A nanobody against a Segatella winged helix-turn-helix regulator

The target, a winged helix-turn-helix transcriptional regulator from Segatella, or possibly one domain of it: MEQPDLLQVKLTLHIQNEPVNEPVNEPVNERQQAILSTMKQNPSITRENLANKLDVSIATLKRELTSLRKKGYISRRGSDKNGQWIILKNQ

The starting nanobody: QVQLQESGGGLVQPGGSLRLSCAASGSTFSLYDFGWYRQAPGKQRELVAAINNRGFTNYADSVKGRFTISRDNAKNTVYLQMNSLKPEDTAVYYCTATDIYTEASYWGQGTQVTVSS

In silico complex, binder last:
Amino acid sequence: MEQPDLLQVKLTLHIQNEPVNEPVNEPVNERQQAILSTMKQNPSITRENLANKLDVSIATLKRELTSLRKKGYISRRGSDKNGQWIILKNQ
Amino acid sequence: QVQLQESGGGLVQPGGSLRLSCAASGSTFSLYDFGWYRQAPGKQRELVAAINNRGFTNYADSVKGRFTISRDNAKNTVYLQMNSLKPEDTAVYYCTATDIYTEASYWGQGTQVTVSS
Repeated sequence: MEQPDLLQVKLTLHIQNEPVNEPVNEPVNERQQAILSTMKQNPSITRENLANKLDVSIATLKRELTSLRKKGYISRRGSDKNGQWIILKNQ
Repeated sequence: QVQLQESGGGLVQPGGSLRLSCAASGSTFSLYDFGWYRQAPGKQRELVAAINNRGFTNYADSVKGRFTISRDNAKNTVYLQMNSLKPEDTAVYYCTATDIYTEASYWGQGTQVTVSS
């Protein structure tokens, strides 16, 4: 029986997200491309408004955002009030 | 939680170079995405460069090809190499860190860069 503590789970997820073993330029599906295009046009878009614009549930959107974040294509960064989406690329 | 200390700002002539450093302490460095913002007098604060915890980057169009962001995970330090500096690069430069899980943002105190003849 394995009961990893919260710190070990967090460290494991962090290590898995490091770029050592992940493919360069991982492909995006059509929904993910629409997300990226929308973020480029409106970097301040909220998750709720993005889900509404794409006509998907908030839960579905959050899964797609998690995928894009793991691929390294987005970060949410902000001013003191609201975050903004930043689209990133492998140099 | 994370504390950020910028250094390396100063006065430089047009065409010159500066390297800004941002030392991060008080938390695990690899849990953060980092960036540099700048604010010139009378202007809105703007993103200059960003780097995520995987090393992917974004640059403002006005600095592409002249500025390079990097991170040294062994030294817990983020750098901004600024080359071919122009008077319009004059601003206070802020290092920022964003927790990759919570999205909480942290800001340094800023360092002045002045590009003048």

The site was rich in basic residues. The nanobody's CDR2 lay along the target's I86–Q91 stretch, while CDR1 and CDR3 faced target R47, R69 and S75–R77. Numbering is sequential along each chain, and replacements always belong to the nanobody. Every structure and outcome here is a model's prediction, plausible but untested by experiment.

Variant 1. We begin in CDR2, with F56H and T57I. F56 rested against target G72 and L88–N90; T57 hydrogen-bonded to target Q91 and the K89 backbone. The pair was predicted to destabilize the complex greatly, leaving no reliable pose. Perhaps the smaller, more polar histidine covered this patch poorly.

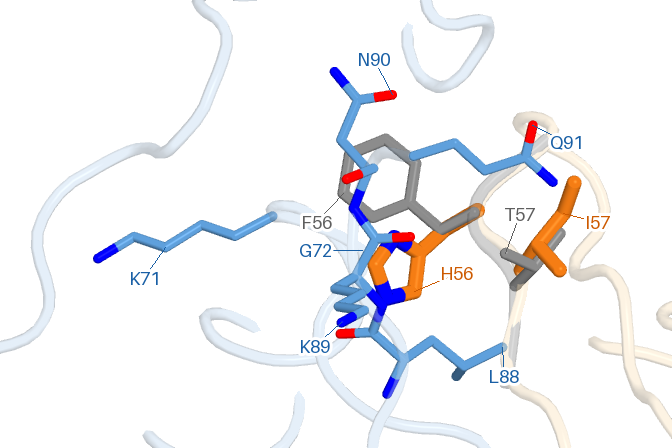
F56H and T57I overlaid on the baseline pose near target G72 and L88–Q91, with old side chains gray, new ones orange and target residues blue. Only one of the repeated predictions is pictured each time, with dashes for its possible hydrogen bonds; the text goes by what most predictions agree on, which may be fewer bonds.

Variant 2. In CDR1 came L31Q and D33N. L31 had no lasting contact, whereas D33 formed a salt bridge with target R69 and a hydrogen bond with S75. The result was computed to be highly unfavorable, with binding geometry unresolved. Losing the charge may have mattered in this baseline.

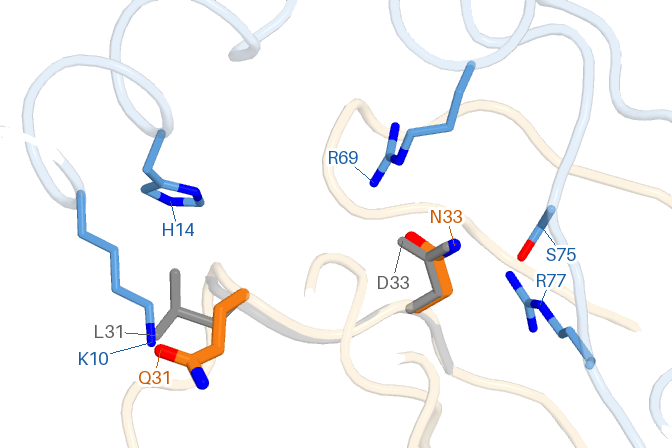
L31Q and D33N on the baseline pose, near target R69, S75 and R77.

Variant 3. F56L removed the ring beside target L88, and Y101R changed a CDR3 residue without a stable partner. This was far inferior by the score. No dependable pose emerged; leucine may have lacked the necessary flat surface.

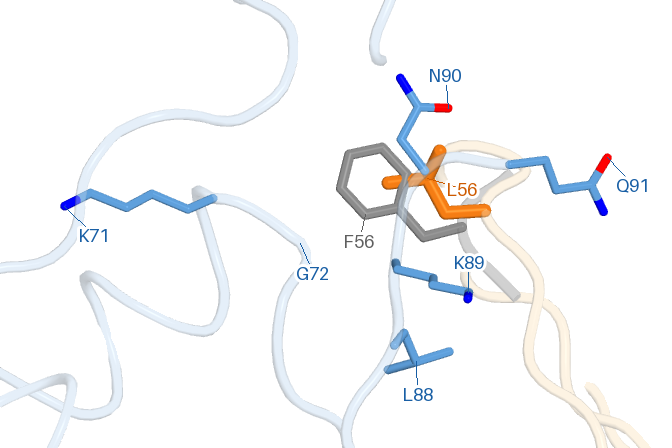
F56L on the baseline pose, beside target G72 and L88–N90.

Variant 4. F56S was paired with N58G. Besides F56's contacts, this concerned N58, which touched target I86 and L88 and hydrogen-bonded to the I87 backbone. Severe damage was predicted, and the nanobody could not be placed reliably. Shrinking both residues presumably stripped away too much contact.

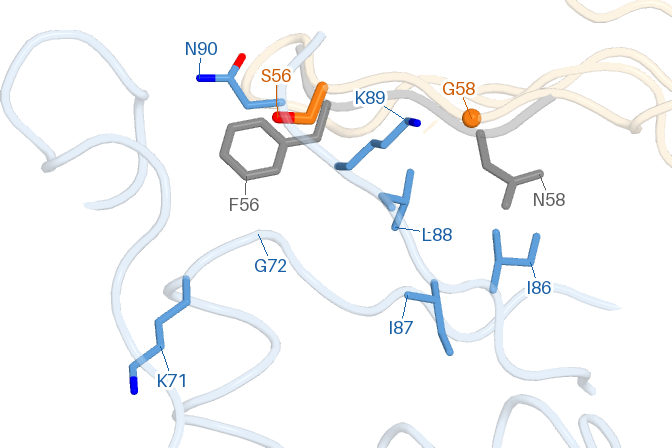
F56S and N58G on the baseline pose, along target I86–N90.

Variant 5. D33N again neutralized the partner of target R69, now with T98E at a CDR3 residue that grazed target R76 and R77. The combination was computed to be strongly unfavorable, without a trustworthy pose. Adding an acid near arginines evidently did not suffice.

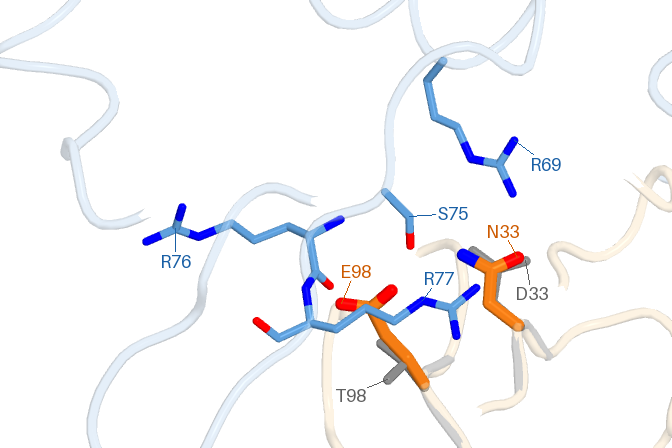
D33N and T98E on the baseline pose, near target R69 and S75–R77.

Variant 6. Here D33N accompanied E103D. E103 formed a salt bridge with target R47 and leaned against R76. The complex was predicted to be greatly destabilized, its arrangement uncertain. Neutralizing one acid and shortening the other may have disrupted both salt bridges.

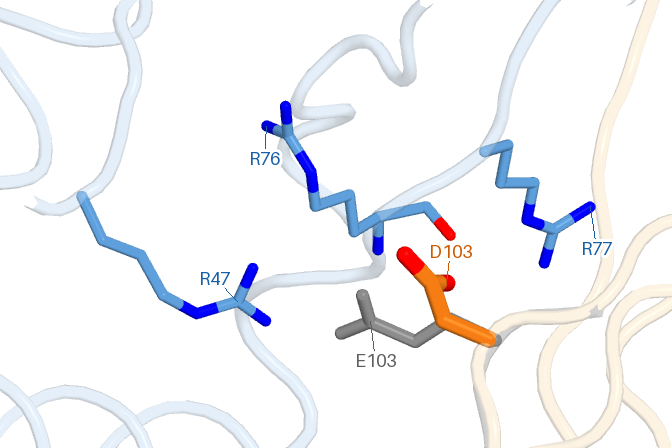
E103D on the baseline pose, near target R47, R76 and R77.

Variant 7. Y101R returned with S105Y; Y101 had no regular contact, and S105 brushed target G78. By the score this was far inferior, although a pose survived. R101 found no partner, Y105 settled against G78, and nanobody T98 bonded to the target's R76 backbone. Nanobody K64 approached target K89, suggesting repulsion, but the contacts hardly explain so large a loss.

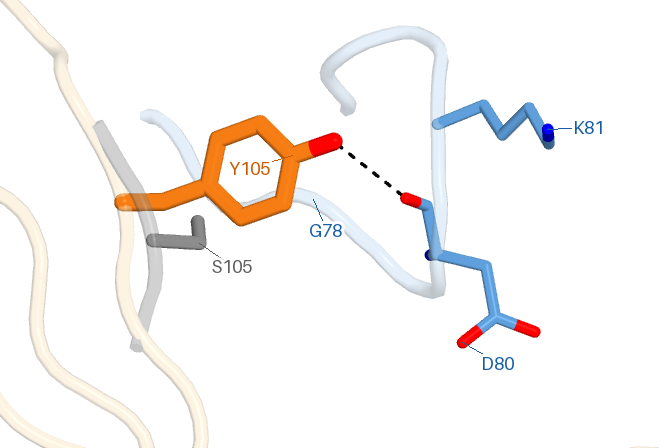
S105Y beside target G78, D80 and K81.

Variant 8. F34N altered a CDR1 residue whose backbone bonded to target R77, while F56L again changed the ring beside target L88. They were predicted to be very damaging, and no credible pose remained. Position 34 usually points into a nanobody's core, so folding may also have suffered.

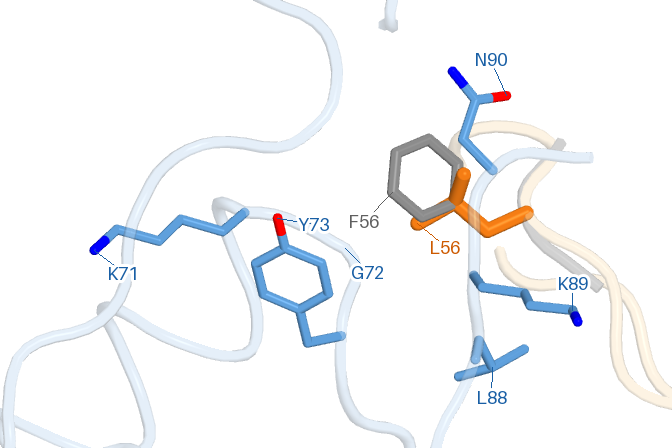
F56L on the baseline pose, near target G72, Y73 and L88–N90.

Variant 9. D33S, F34W and S105T changed residues touching target R69 and S75, R77, and G78, respectively. The trio was computed to be very unfavorable. With the pose undetermined, lost charge and crowding by tryptophan were both possible causes.

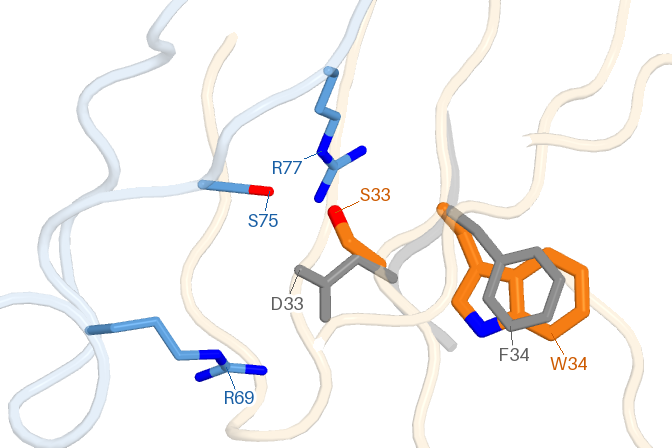
D33S and F34W on the baseline pose, near target R69, S75 and R77.

Variant 10. F56W enlarged the ring over target G72 and L88–N90, and T96S changed a CDR3 residue with no persistent contact. The pair was predicted to stabilize the complex and became the baseline. W56 kept the old contacts and added target N25 and Y73, while S96 remained unengaged. The broader ring was the likelier contributor, though it was not tested alone.

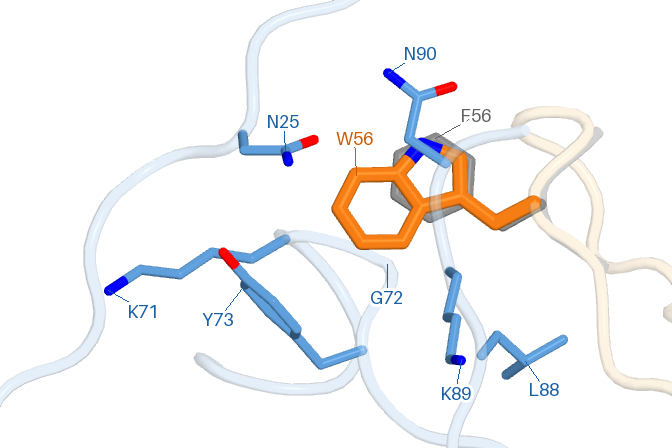
F56W among target N25, G72, Y73 and L88–N90.

Variant 11. Next came T57V and Y101N. T57 now held only its backbone bond to target K89, and Y101 still lacked a partner. Superior by the score, both replacements were carried forward. V57 preserved that bond and nestled against target Q91; N101 made no consistent contact. Valine's preference for extended backbones may have suited this pairing.

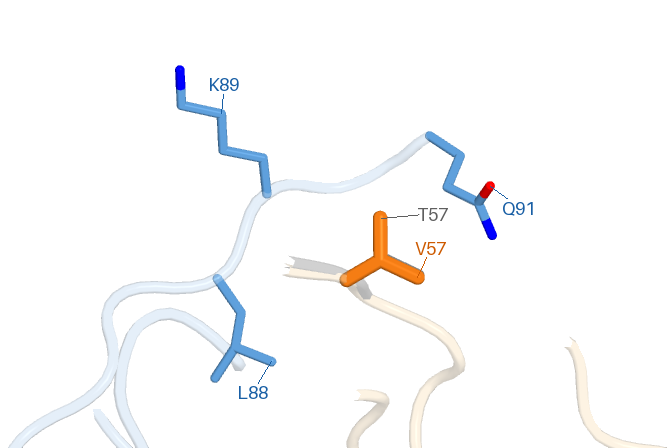
T57V beside target L88, K89 and Q91.

Variant 12. D33I and G35F in CDR1 joined S105E. D33 by now bonded only to target S75, while G35 and S105 skimmed target R77 and G78, respectively. The set was predicted to be advantageous and became the baseline. I33 only grazed target I74 and S75, but F35 pressed against R77 and I86, and E105 lay against R77 and bonded to the G78 backbone. Nanobody Y37, S96 and T98 gained hydrogen bonds to R77, while F34 lost its own, and R54 lost contacts with target K70 and K71. Enclosing R77 probably outweighed these losses, and D33 was dispensable in this setting.

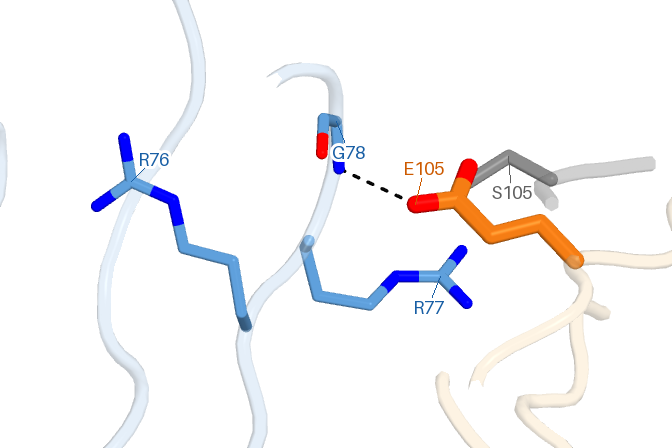
S105E beside target R76, R77 and G78.

Variant 13. I33A, F35N and S96G shrank residues that touched target I74 and S75, R77 and I86, and R77, respectively. A large destabilization was predicted. All three lost their contacts, as did nanobody T98 with R77, N101 with K70 and E103 with R69. Nanobody R54 and G55 gained hydrogen bonds, but its R45 came near R77. The pocket around that arginine had apparently come apart.

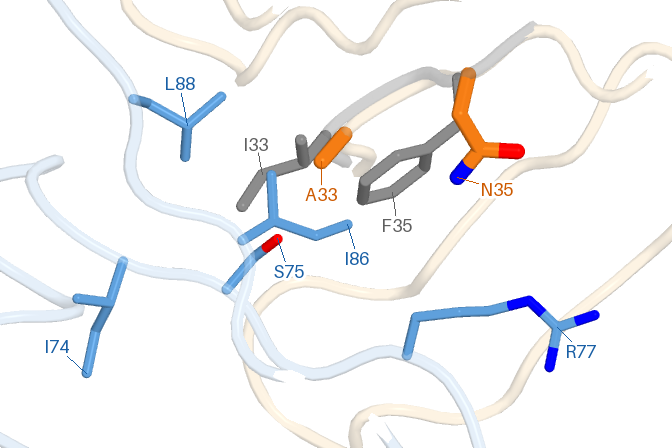
I33A and F35N near target I74, S75, R77 and I86.

Variant 14. F35P, N52I and N101S followed. F35 covered target R77 and I86; N52, in CDR2, bonded to the target's G72 backbone and touched L88; N101 now bonded to target K70. The outcome was far inferior by the score, with no convincing pose. Proline may have distorted its strand, and isoleucine's side chain cannot hydrogen-bond.

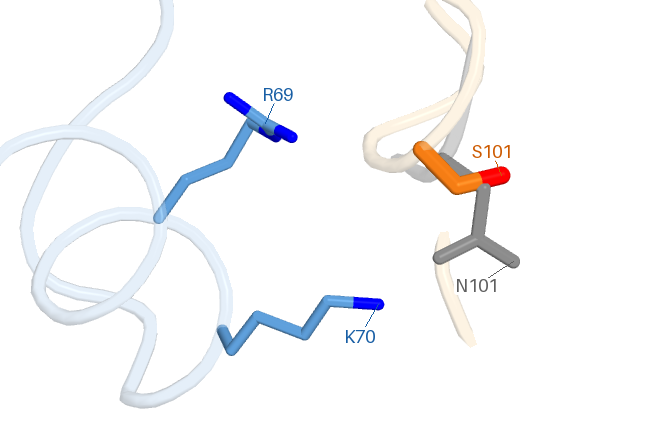
N101S on the baseline pose, near target R69 and K70.

Variant 15. R54W, T98N and N101T came together. R54, in CDR2, paired with target E26 and the K71 backbone, while T98 and N101 bonded to target R77 and K70, respectively. This was computed to be unfavorable. W54 lay against target N25, K71 and G72, N98 bonded to S75 and touched R77, and T101 merely brushed R69. The Y37–R77, E103–R47 and E105–G78 links (nanobody first) vanished. The new contacts seemingly could not repay the lost polar ones.

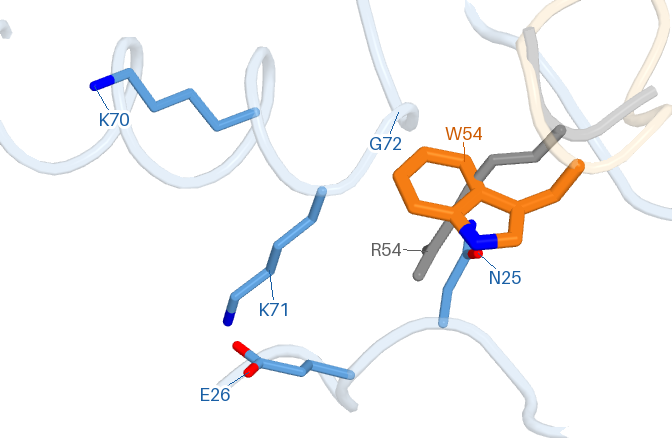
R54W near target N25, E26 and K70–G72.

Variant 16. I33L changed a light contact with target I74 and S75, and N52F replaced the residue bonded to the target's G72 backbone. The prediction was severe damage, with no settled pose. As in variant 14, losing the amide at 52 was a plausible cause.

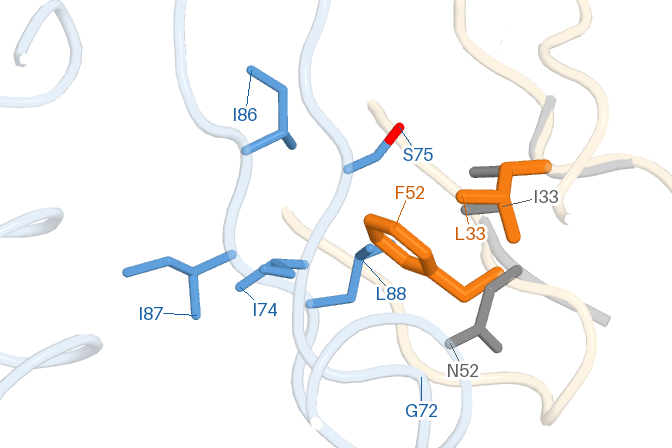
I33L and N52F on the baseline pose, near target G72, I74, S75 and L88.

Variant 17. W56R, Y59N and T98K replaced the ring spanning the target's G72–L88 patch, a faint CDR2 contact with target Q91, and a hydrogen-bond partner of target R77. They were computed to be strongly unfavorable, and the pose was undefined. Positive charges beside K89 and R77 were probably repelled.

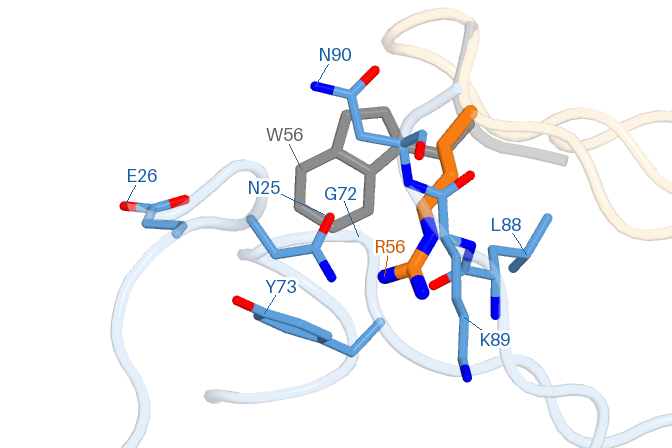
W56R on the baseline pose, near target N25, G72, Y73 and L88–N90.

The best design was variant 12, carrying D33I, G35F, F56W, T57V, T96S, Y101N and S105E. It was far superior to the start by the score, with a confidently modelled interface.

Its sequence: QVQLQESGGGLVQPGGSLRLSCAASGSTFSLYIFFWYRQAPGKQRELVAAINNRGWVNYADSVKGRFTISRDNAKNTVYLQMNSLKPEDTAVYYCSATDINTEAEYWGQGTQVTVSS

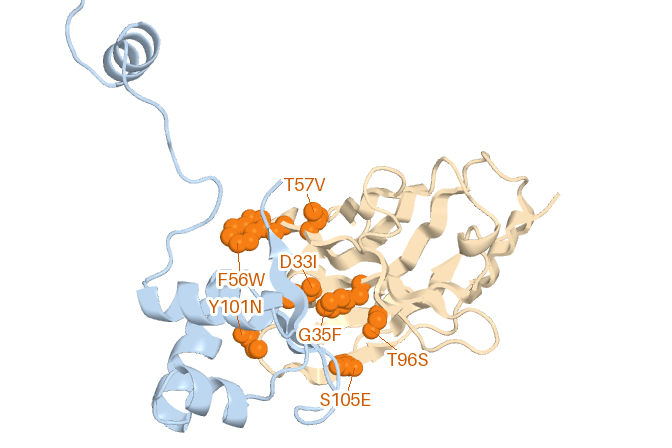
The final complex, with target pale blue, nanobody pale orange and side chains differing from the start as orange spheres.

What, then, did the predictions favor? In CDR2, they favored a large aromatic at 56 over target G72, Y73 and L88, asparagines at 52 and 58 for the target's backbone, and valine at 57 alongside K89. Around target R77, they favored an aromatic at 35, hydroxyls at 37, 96 and 98, and glutamate at 105, with nanobody F35 and L47 covering target I86. At the edges, nanobody R54 paired with target E26, N101 with K70, and E103 with R47 and R69.

The predictions argued against shrinking 35 or 56, putting hydrophobes at 52, and adding positive charge near this basic surface. Since replacements always came in groups, each single-position preference remains an inference.